# A nanobody against a PaaX-like Cas2-like domain

The surface this binder covers is built mainly from β-strands, with a short helical stretch and some loop residues alongside. It presents aliphatic and aromatic side chains mixed with polar and charged ones. It belongs to the transcriptional repressor PaaX-like central Cas2-like domain-containing protein of the Parcubacteria group, and the binder is a nanobody (VHH) of 122 residues.

Target sequence: MIDRLKRKNIIEKQLTGVILSKNGKEYVRRKIDSLKQFSKPKNISKDKNLLLMFDVPTERKPEREWLRWHLKKFDYMMIQKSVWVGPSPLPAEFKKYLEEIKLDKCIRIFKLARSYIE

Starting nanobody: QVQLQESGGGLVQAGGSLRLSCAASGNISSFNLTGWYRQAPGKEREFVAGILLGRIIIYADSVKGRFTISRDNAKNTVYLQMNSLKPEDTAVYYCAVSRNPWIGSSSEYGYWGQGTQVTVSS

Computed backbone of the complex, before any changes:
């Protein structure tokens, strides 16, 4: 993955890590725009009883940003980095798409017995 | 540096109950994930139950409704009450704590106990 990104001038190597170049920022934007977009479901519960956590690799940053954007759209709230709570269920077509793009293996979902309260 | 010691395992008939305890030498309330994993012969270690961010209780689907996790912060101890035990629950049970809230396999950064054997006979 990283070698392919270097060939496209998408990432630059630095002393302590990898940061996005200007071309890399454009790549991320185009990749996000190419992913399927989902509408907010109607009549969703206000209870925050579904916990969603993810561990998405750095090379899939566009998919991670896309995921976060949709969780916000679906009324999920971030309670810790990569740990979100929101209404159950997660939209079925969105879940199916996660499997299609193989992001489902980076995600764990748990139904909470009691709704999360801040 | 936290040391964890499990106890309460043993041999039990199907349908029976056991209560596992995990005593910690350090303050476990500061960890983002405190919980129980198990490993059956020939299988990978799997998540059983956990306390996430000090207050969110989560269970694996296979044990939901039968197992109850709890914590006594004053005693620095985590418990797993296991009811309606099945032969499929036979495994070594491990107590674990982690700064990382991700519930993954054995590759997590965390502290583990030595394990306690639970054997459920049919």
């Amino acid at each position: 993955m990283i070698d392919r990104l270097k060939r496209k001038n998408i990432i630059e190597k630095q002393l302590t890590g990898v940061i996005l170049s200007k071309n890399g920022k454009e790549y991320v934007r185009r990749k996000i725009d190419s992913l399927k977009q989902f509408s907010k479901p109607k009549n969703i519960s206000k209870d925050k009883n579904l916990l969603l956590m993810f561990d998405v690799p750095t090379e899939r940053k566009p998919e991670r940003e896309w995921l976060r954007w949709h969780l916000k759209k679906f009324d999920y709230m971030m309670i810790q980095k990569s740990v979100w709570v929101g209404p159950s269920p997660l939209p079925a077509e969105f879940k199916k798409y996660l499997e299609e793009i193989k992001l489902d293996k980076c995600i764990r979902i748990f139904k909470l017995a009691r709704s999360y309260i801040e | 540096q936290v040391q964890l010691q499990e106890s309460g395992g043993g041999l039990v008939q199907a349908g029976g109950s056991l209560r596992l305890s995990c005593a910690a030498s350090g303050n476990i309330s500061s960890f983002n994930l405190t919980g129980w994993y198990r490993q059956a012969p020939g299988k990978e270690r799997e998540f059983v139950a956990g306390i996430l961010l000090g207050r969110i209780i989560i269970y694996a689907d296979s044990v939901k409704g039968r197992f109850t996790i709890s914590r006594d912060n004053a005693k620095n101890t985590v418990y797993l009450q296991m009811n309606s035990l099945k032969p499929e629950d036979t495994a070594v049970y491990y107590c674990a704590v982690s700064r990382n809230p991700w519930i993954g396999s054995s590759s997590e950064y965390g502290y583990w106990g030595q394990g306690t054997q639970v054997t459920v006979s049919s």

Residues are numbered sequentially along each chain, without an antibody numbering scheme. All structures and binding effects here are computed predictions, and experiments might show something different.

At the start, the binder's CDR3 loop lays W102 against target M53, F54, D55, C106, I107 and R108, with P101 on target V83 and I103 on target M53 and F110. In CDR2, binder L52, L53, R55, I56 and I58 together cover target L51, I79, Q80, F110, Y116 and I117. The binder's framework residue F47 also meets target F110. Each mutant is made from, and compared with, the working design, meaning the best one so far. Replacements always refer to the binder.

## I103V/G110L

Introduced into the binder, I103V/G110L improves the predicted affinity. Valine, a carbon shorter than isoleucine, keeps target M53 and F110 and trades a backbone hydrogen bond to target R108 for packing against that residue. Binder L52 also gains target M53. Binder position 110, further along CDR3, makes no lasting contact before or after. This mutant alone cannot divide the credit, and both replacements are carried forward.

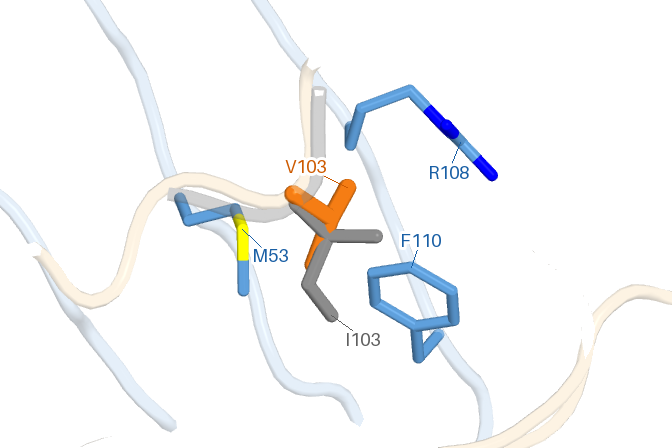
I103V beside target M53, R108 and F110, with the old side chain in gray, the new one in orange and target residues in blue. Only one of the repeated predictions is pictured each time, with dashes for its possible hydrogen bonds; only those that persist from model to model count as bonds in the text.

## N100S

With N100S, affinity for the target is expected to increase. Neither asparagine nor serine at this CDR3 position steadily touches the target, so contacts do not explain the gain. The smaller side chain may suit the shape of the loop just ahead of binder P101 and W102. S100 joins the working design.

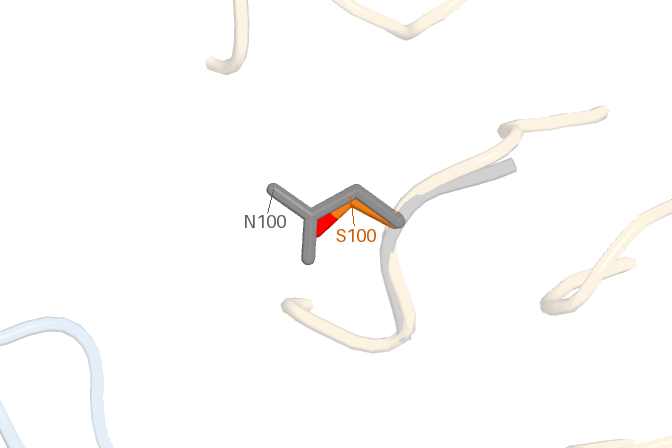
N100S, with no target residue near enough to be drawn.

## I58T/Y59R

The computed verdict on I58T/Y59R is greatly reduced binding. Beforehand, binder I58 rests on target F110 and binder Y59 only grazes it, whereas the mutant cannot be placed reliably on the target. A hydroxyl and a positive charge plausibly make poor neighbors for a phenyl ring, though either replacement could be responsible. Neither is kept.

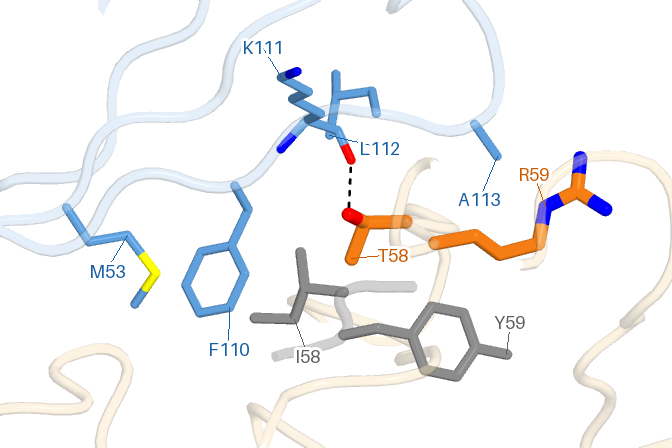
I58T/Y59R with target M53, F110, K111, L112 and A113.

## I58L/W102Y

The binder is changed by I58L/W102Y, and what follows is a large predicted impairment. Leucine still meets target F110. Tyrosine retains target M53, F54, D55 and R108 but gives up C106 and I107. Elsewhere, binder L52 loses target M53 and binder L53 loses target I79. The smaller ring probably cannot span the patch that tryptophan covers, although I58L may share the blame. The working design stands.

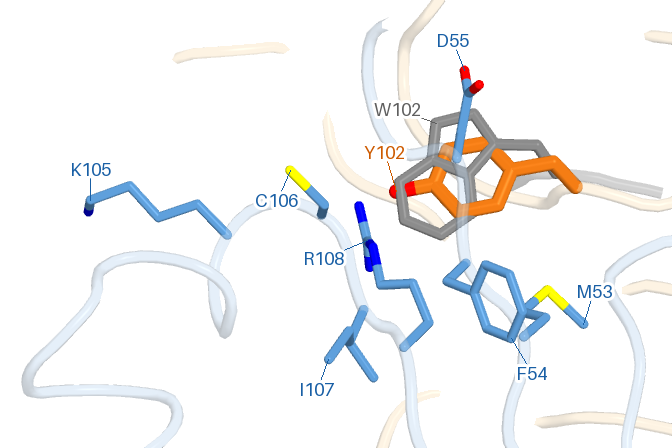
W102Y among target M53, F54, D55 and K105 through R108.

## V103I

In the model, V103I looks like a far worse binder than the working design. The restored isoleucine touches target M53, R108 and F110 just as valine does, while binder R55 loses its hydrogen bond to the backbone of target I117. So modest a change in contacts does not readily explain the drop; the extra carbon may shift how the loop sits. This reversal suggests that valine contributes to the gain from I103V/G110L, and V103 stays.

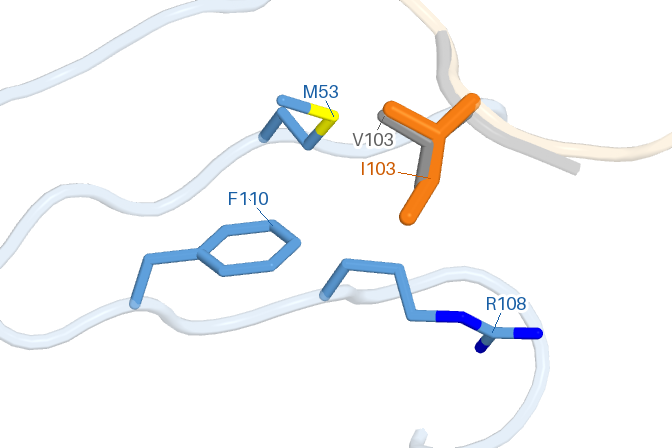
V103I beside target M53, R108 and F110.

## P101M

The P101M mutant shows sharply reduced binding in the prediction. Methionine preserves the contact with target V83, but CDR2 loosens: binder L52, L53 and I56 lose target M53, I79 and L51, respectively. Proline restricts the backbone and takes little room, so a long, flexible substitute may disturb the seating of both loops. Proline is retained.

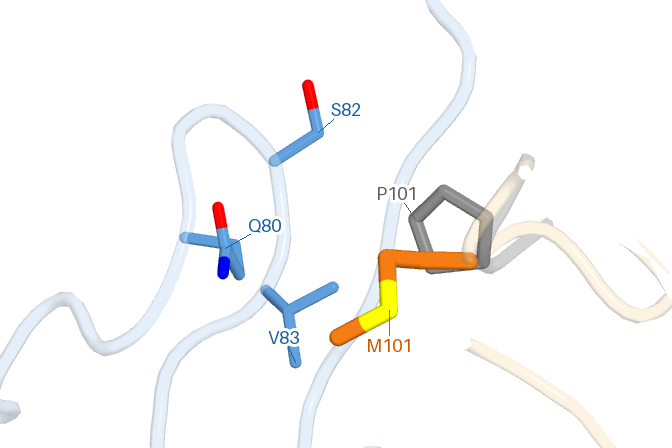
P101M near target Q80, S82 and V83.

## W102Q

Placed in the working design, W102Q severely compromises the predicted affinity. Tryptophan bridges the target segments M53 to D55 and C106 to R108, and with glutamine no dependable bound arrangement emerges. This single replacement isolates the importance of W102, most likely because a small polar amide cannot supply the broad, flat surface of an indole. It is discarded.

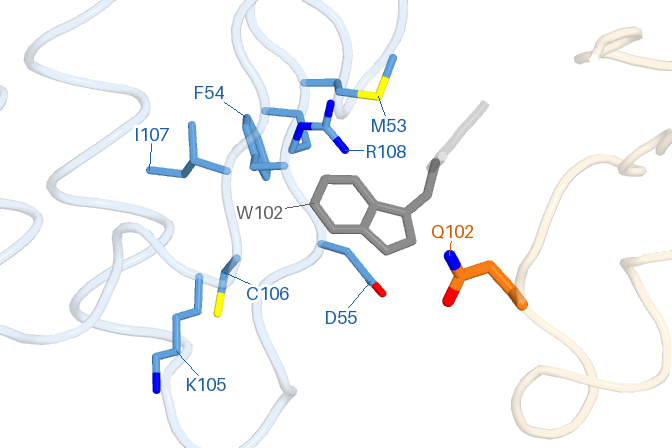
W102Q, laid onto the earlier design's pose, with target M53, F54, D55 and K105 through R108.

## L53G/P101K

In the event of L53G/P101K, affinity is expected to fall steeply. Binder L53 and P101 lie against target I79 and V83, respectively, in the working design, but the mutant's position is uncertain. Glycine removes a nonpolar side chain, lysine brings charge toward a valine, and both allow more backbone motion. Any of these could matter, and the pair is dropped.

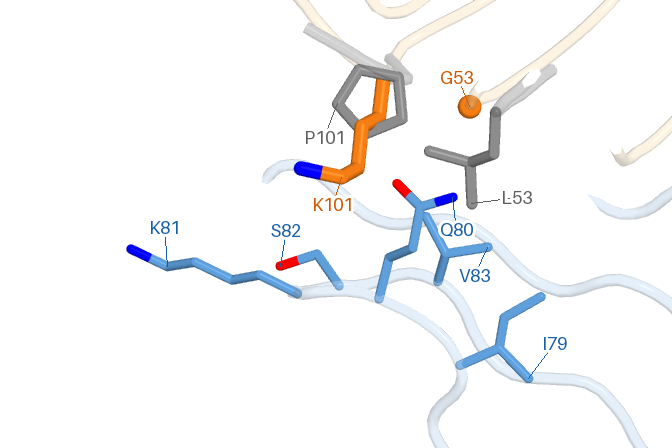
L53G/P101K along target I79 through V83.

## L52A/R55K

For L52A/R55K, the modelled verdict is much weaker binding. Before the change, binder L52 covers target L51 and M53, while binder R55 lies against target Y116 and hydrogen-bonds to it and to the I117 backbone. Afterward, no convincing complex forms in the model. Alanine may leave a hydrophobic gap, and lysine has less hydrogen-bonding capacity than arginine, but this pair does not separate the effects. Neither is adopted.

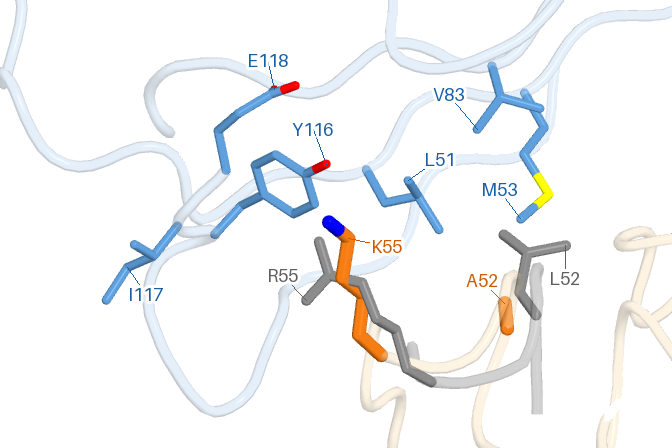
L52A/R55K with target L51, M53, V83 and Y116 through E118.

## I57L/E108P

The binder receives I57L/E108P, and the predicted consequence is enhanced binding. In CDR2, leucine only brushes target L112, as isoleucine does, and binder position 108 in CDR3 has no persistent contact in either form. The contacts leave the gain unexplained, though proline might stiffen the loop helpfully. Both replacements enter the working design.

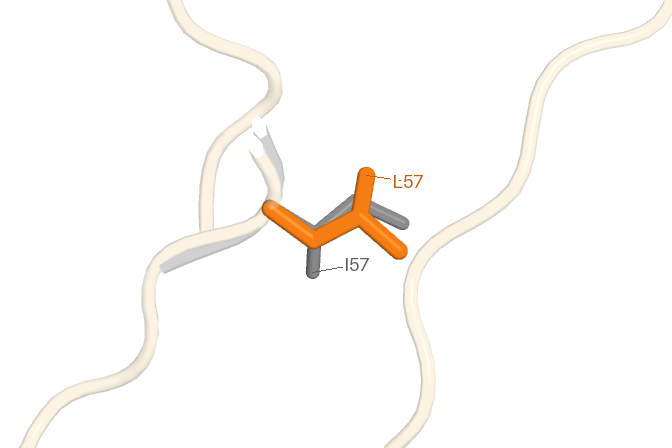
I57L, with no target residue close enough to appear.

## L53I/P101I

The L53I/P101I mutant is predicted to be a much poorer binder than the working design. Binder I53 keeps target Q80 but loses I79, while binder I101 touches target M53 as well as V83. An added contact is thus no guarantee of a gain. Isoleucine branches close to the backbone, which may fit badly at either site. The pair is set aside.

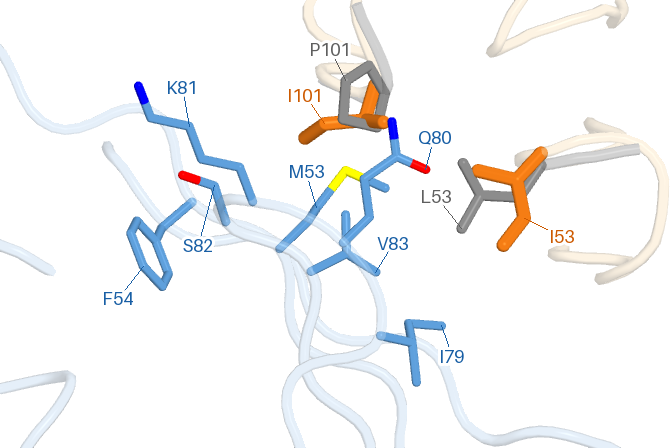
L53I/P101I with target M53, F54 and I79 through V83.

## I58M/P101V

The I58M/P101V mutant shows reduced computed binding. Methionine reaches target M53 in addition to F110, and valine maintains the contact with target V83. However, binder L52 loses target L51 and M53, and binder L53 loses target I79. The resemblance to P101M hints that removing proline unsettles CDR2, though I58M may contribute. Neither is carried forward.

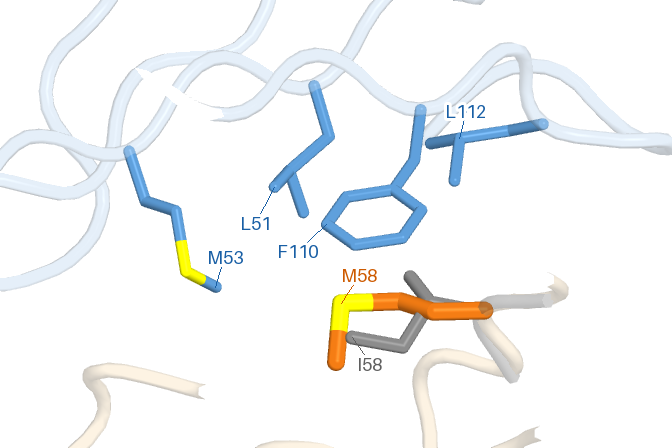
I58M near target L51, M53, F110 and L112.

## N32R/I56L

Introduced together, N32R/I56L give a predicted affinity that is roughly conserved. In CDR1, arginine settles against target Q80, which asparagine scarcely reaches. In CDR2, leucine holds target Y116 but gives up isoleucine's contacts with target L51 and L112. A gain may offset a loss, or both may be minor. The working design is unchanged.

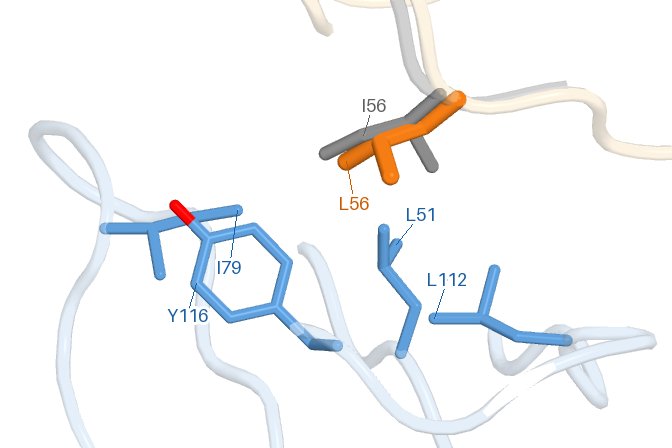
I56L with target L51, I79, L112 and Y116.

## P101I/V103Y

With P101I/V103Y, affinity is expected to decrease greatly. Binder P101 sits on target V83 and binder V103 against target M53, R108 and F110, whereas the mutant finds no well-defined fit. Tyrosine is plausibly too bulky where even isoleucine is disfavored, and losing proline may be costly in itself. Both are rejected.

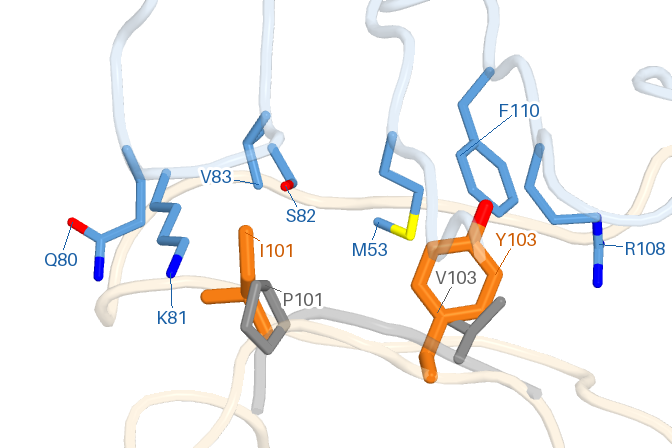
P101I/V103Y, laid onto the earlier design's pose, with target M53, Q80 through V83, R108 and F110.

## L53M/I56K

The predicted verdict on L53M/I56K is a heavy loss of binding. In the working design, binder L53 meets target I79 and Q80, and binder I56 nestles among target L51, L112 and Y116. The mutant has no trustworthy placement. Burying lysine's charge in that largely nonpolar cluster is a likely cost, though methionine's part is unknown. Neither is kept.

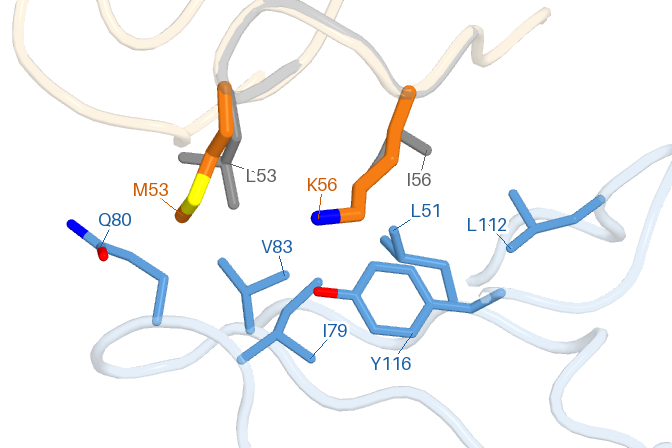
L53M/I56K, laid onto the earlier design's pose, with target L51, I79, Q80, V83, L112 and Y116.

## R55K

The binder is changed by R55K, with essentially no net effect on modelled binding. Lysine still leans on target Y116 but lacks arginine's hydrogen bonds to Y116 and the I117 backbone. Those bonds therefore seem dispensable. This also points to L52A as the likelier cause of the L52A/R55K loss, although the working design has changed in between. R55 remains.

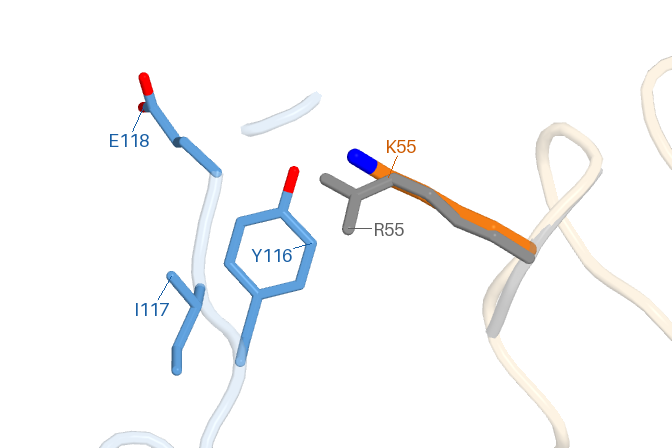
R55K beside target Y116, I117 and E118.

## The resulting design and what the target favors

The best design overall carries I57L/N100S/I103V/E108P/G110L. It is predicted to bind far better than the starting nanobody, through a confidently modelled interface that includes a hydrogen bond from binder framework K64 to the backbone of target K111.

Final nanobody: QVQLQESGGGLVQAGGSLRLSCAASGNISSFNLTGWYRQAPGKEREFVAGILLGRILIYADSVKGRFTISRDNAKNTVYLQMNSLKPEDTAVYYCAVSRSPWVGSSSPYLYWGQGTQVTVSS

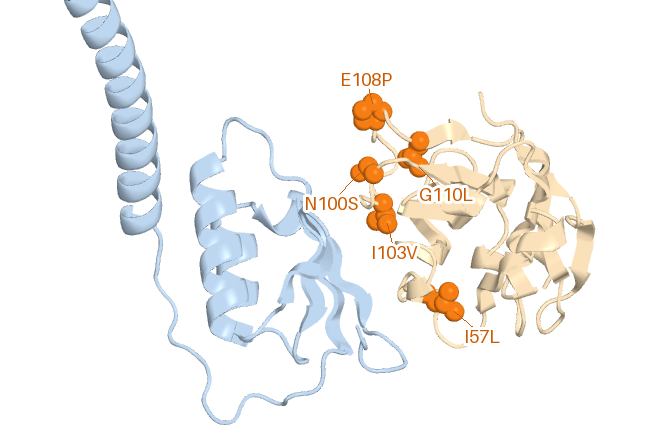
The whole final complex, with the target in pale blue, the binder in pale orange and side chains that differ from the start as orange spheres.

The predictions favor a closely fitted, mostly nonpolar surface. In the binder's CDR3, that means a rigid proline at 101 over target V83, a broad tryptophan at 102 reaching from target M53 to R108, and a compact valine at 103 beside target F110. Binder S100, P108 and L110 accompany gains without steady contacts, so loop positions outside the interface deserve attention too, although only S100 is tested alone.

In CDR2, the favored designs keep leucines at 52 and 53 against target L51, M53 and I79, an aliphatic residue at 56, and isoleucine at 58, which shares target F110 with binder F47. These preferences rest on paired replacements and are less certain. Binder position 55 accepts arginine or lysine, either of which lies along target Y116. The predictions argue against replacing binder P101, shrinking W102, enlarging V103, or putting very small, polar or charged side chains at the nonpolar CDR2 contacts.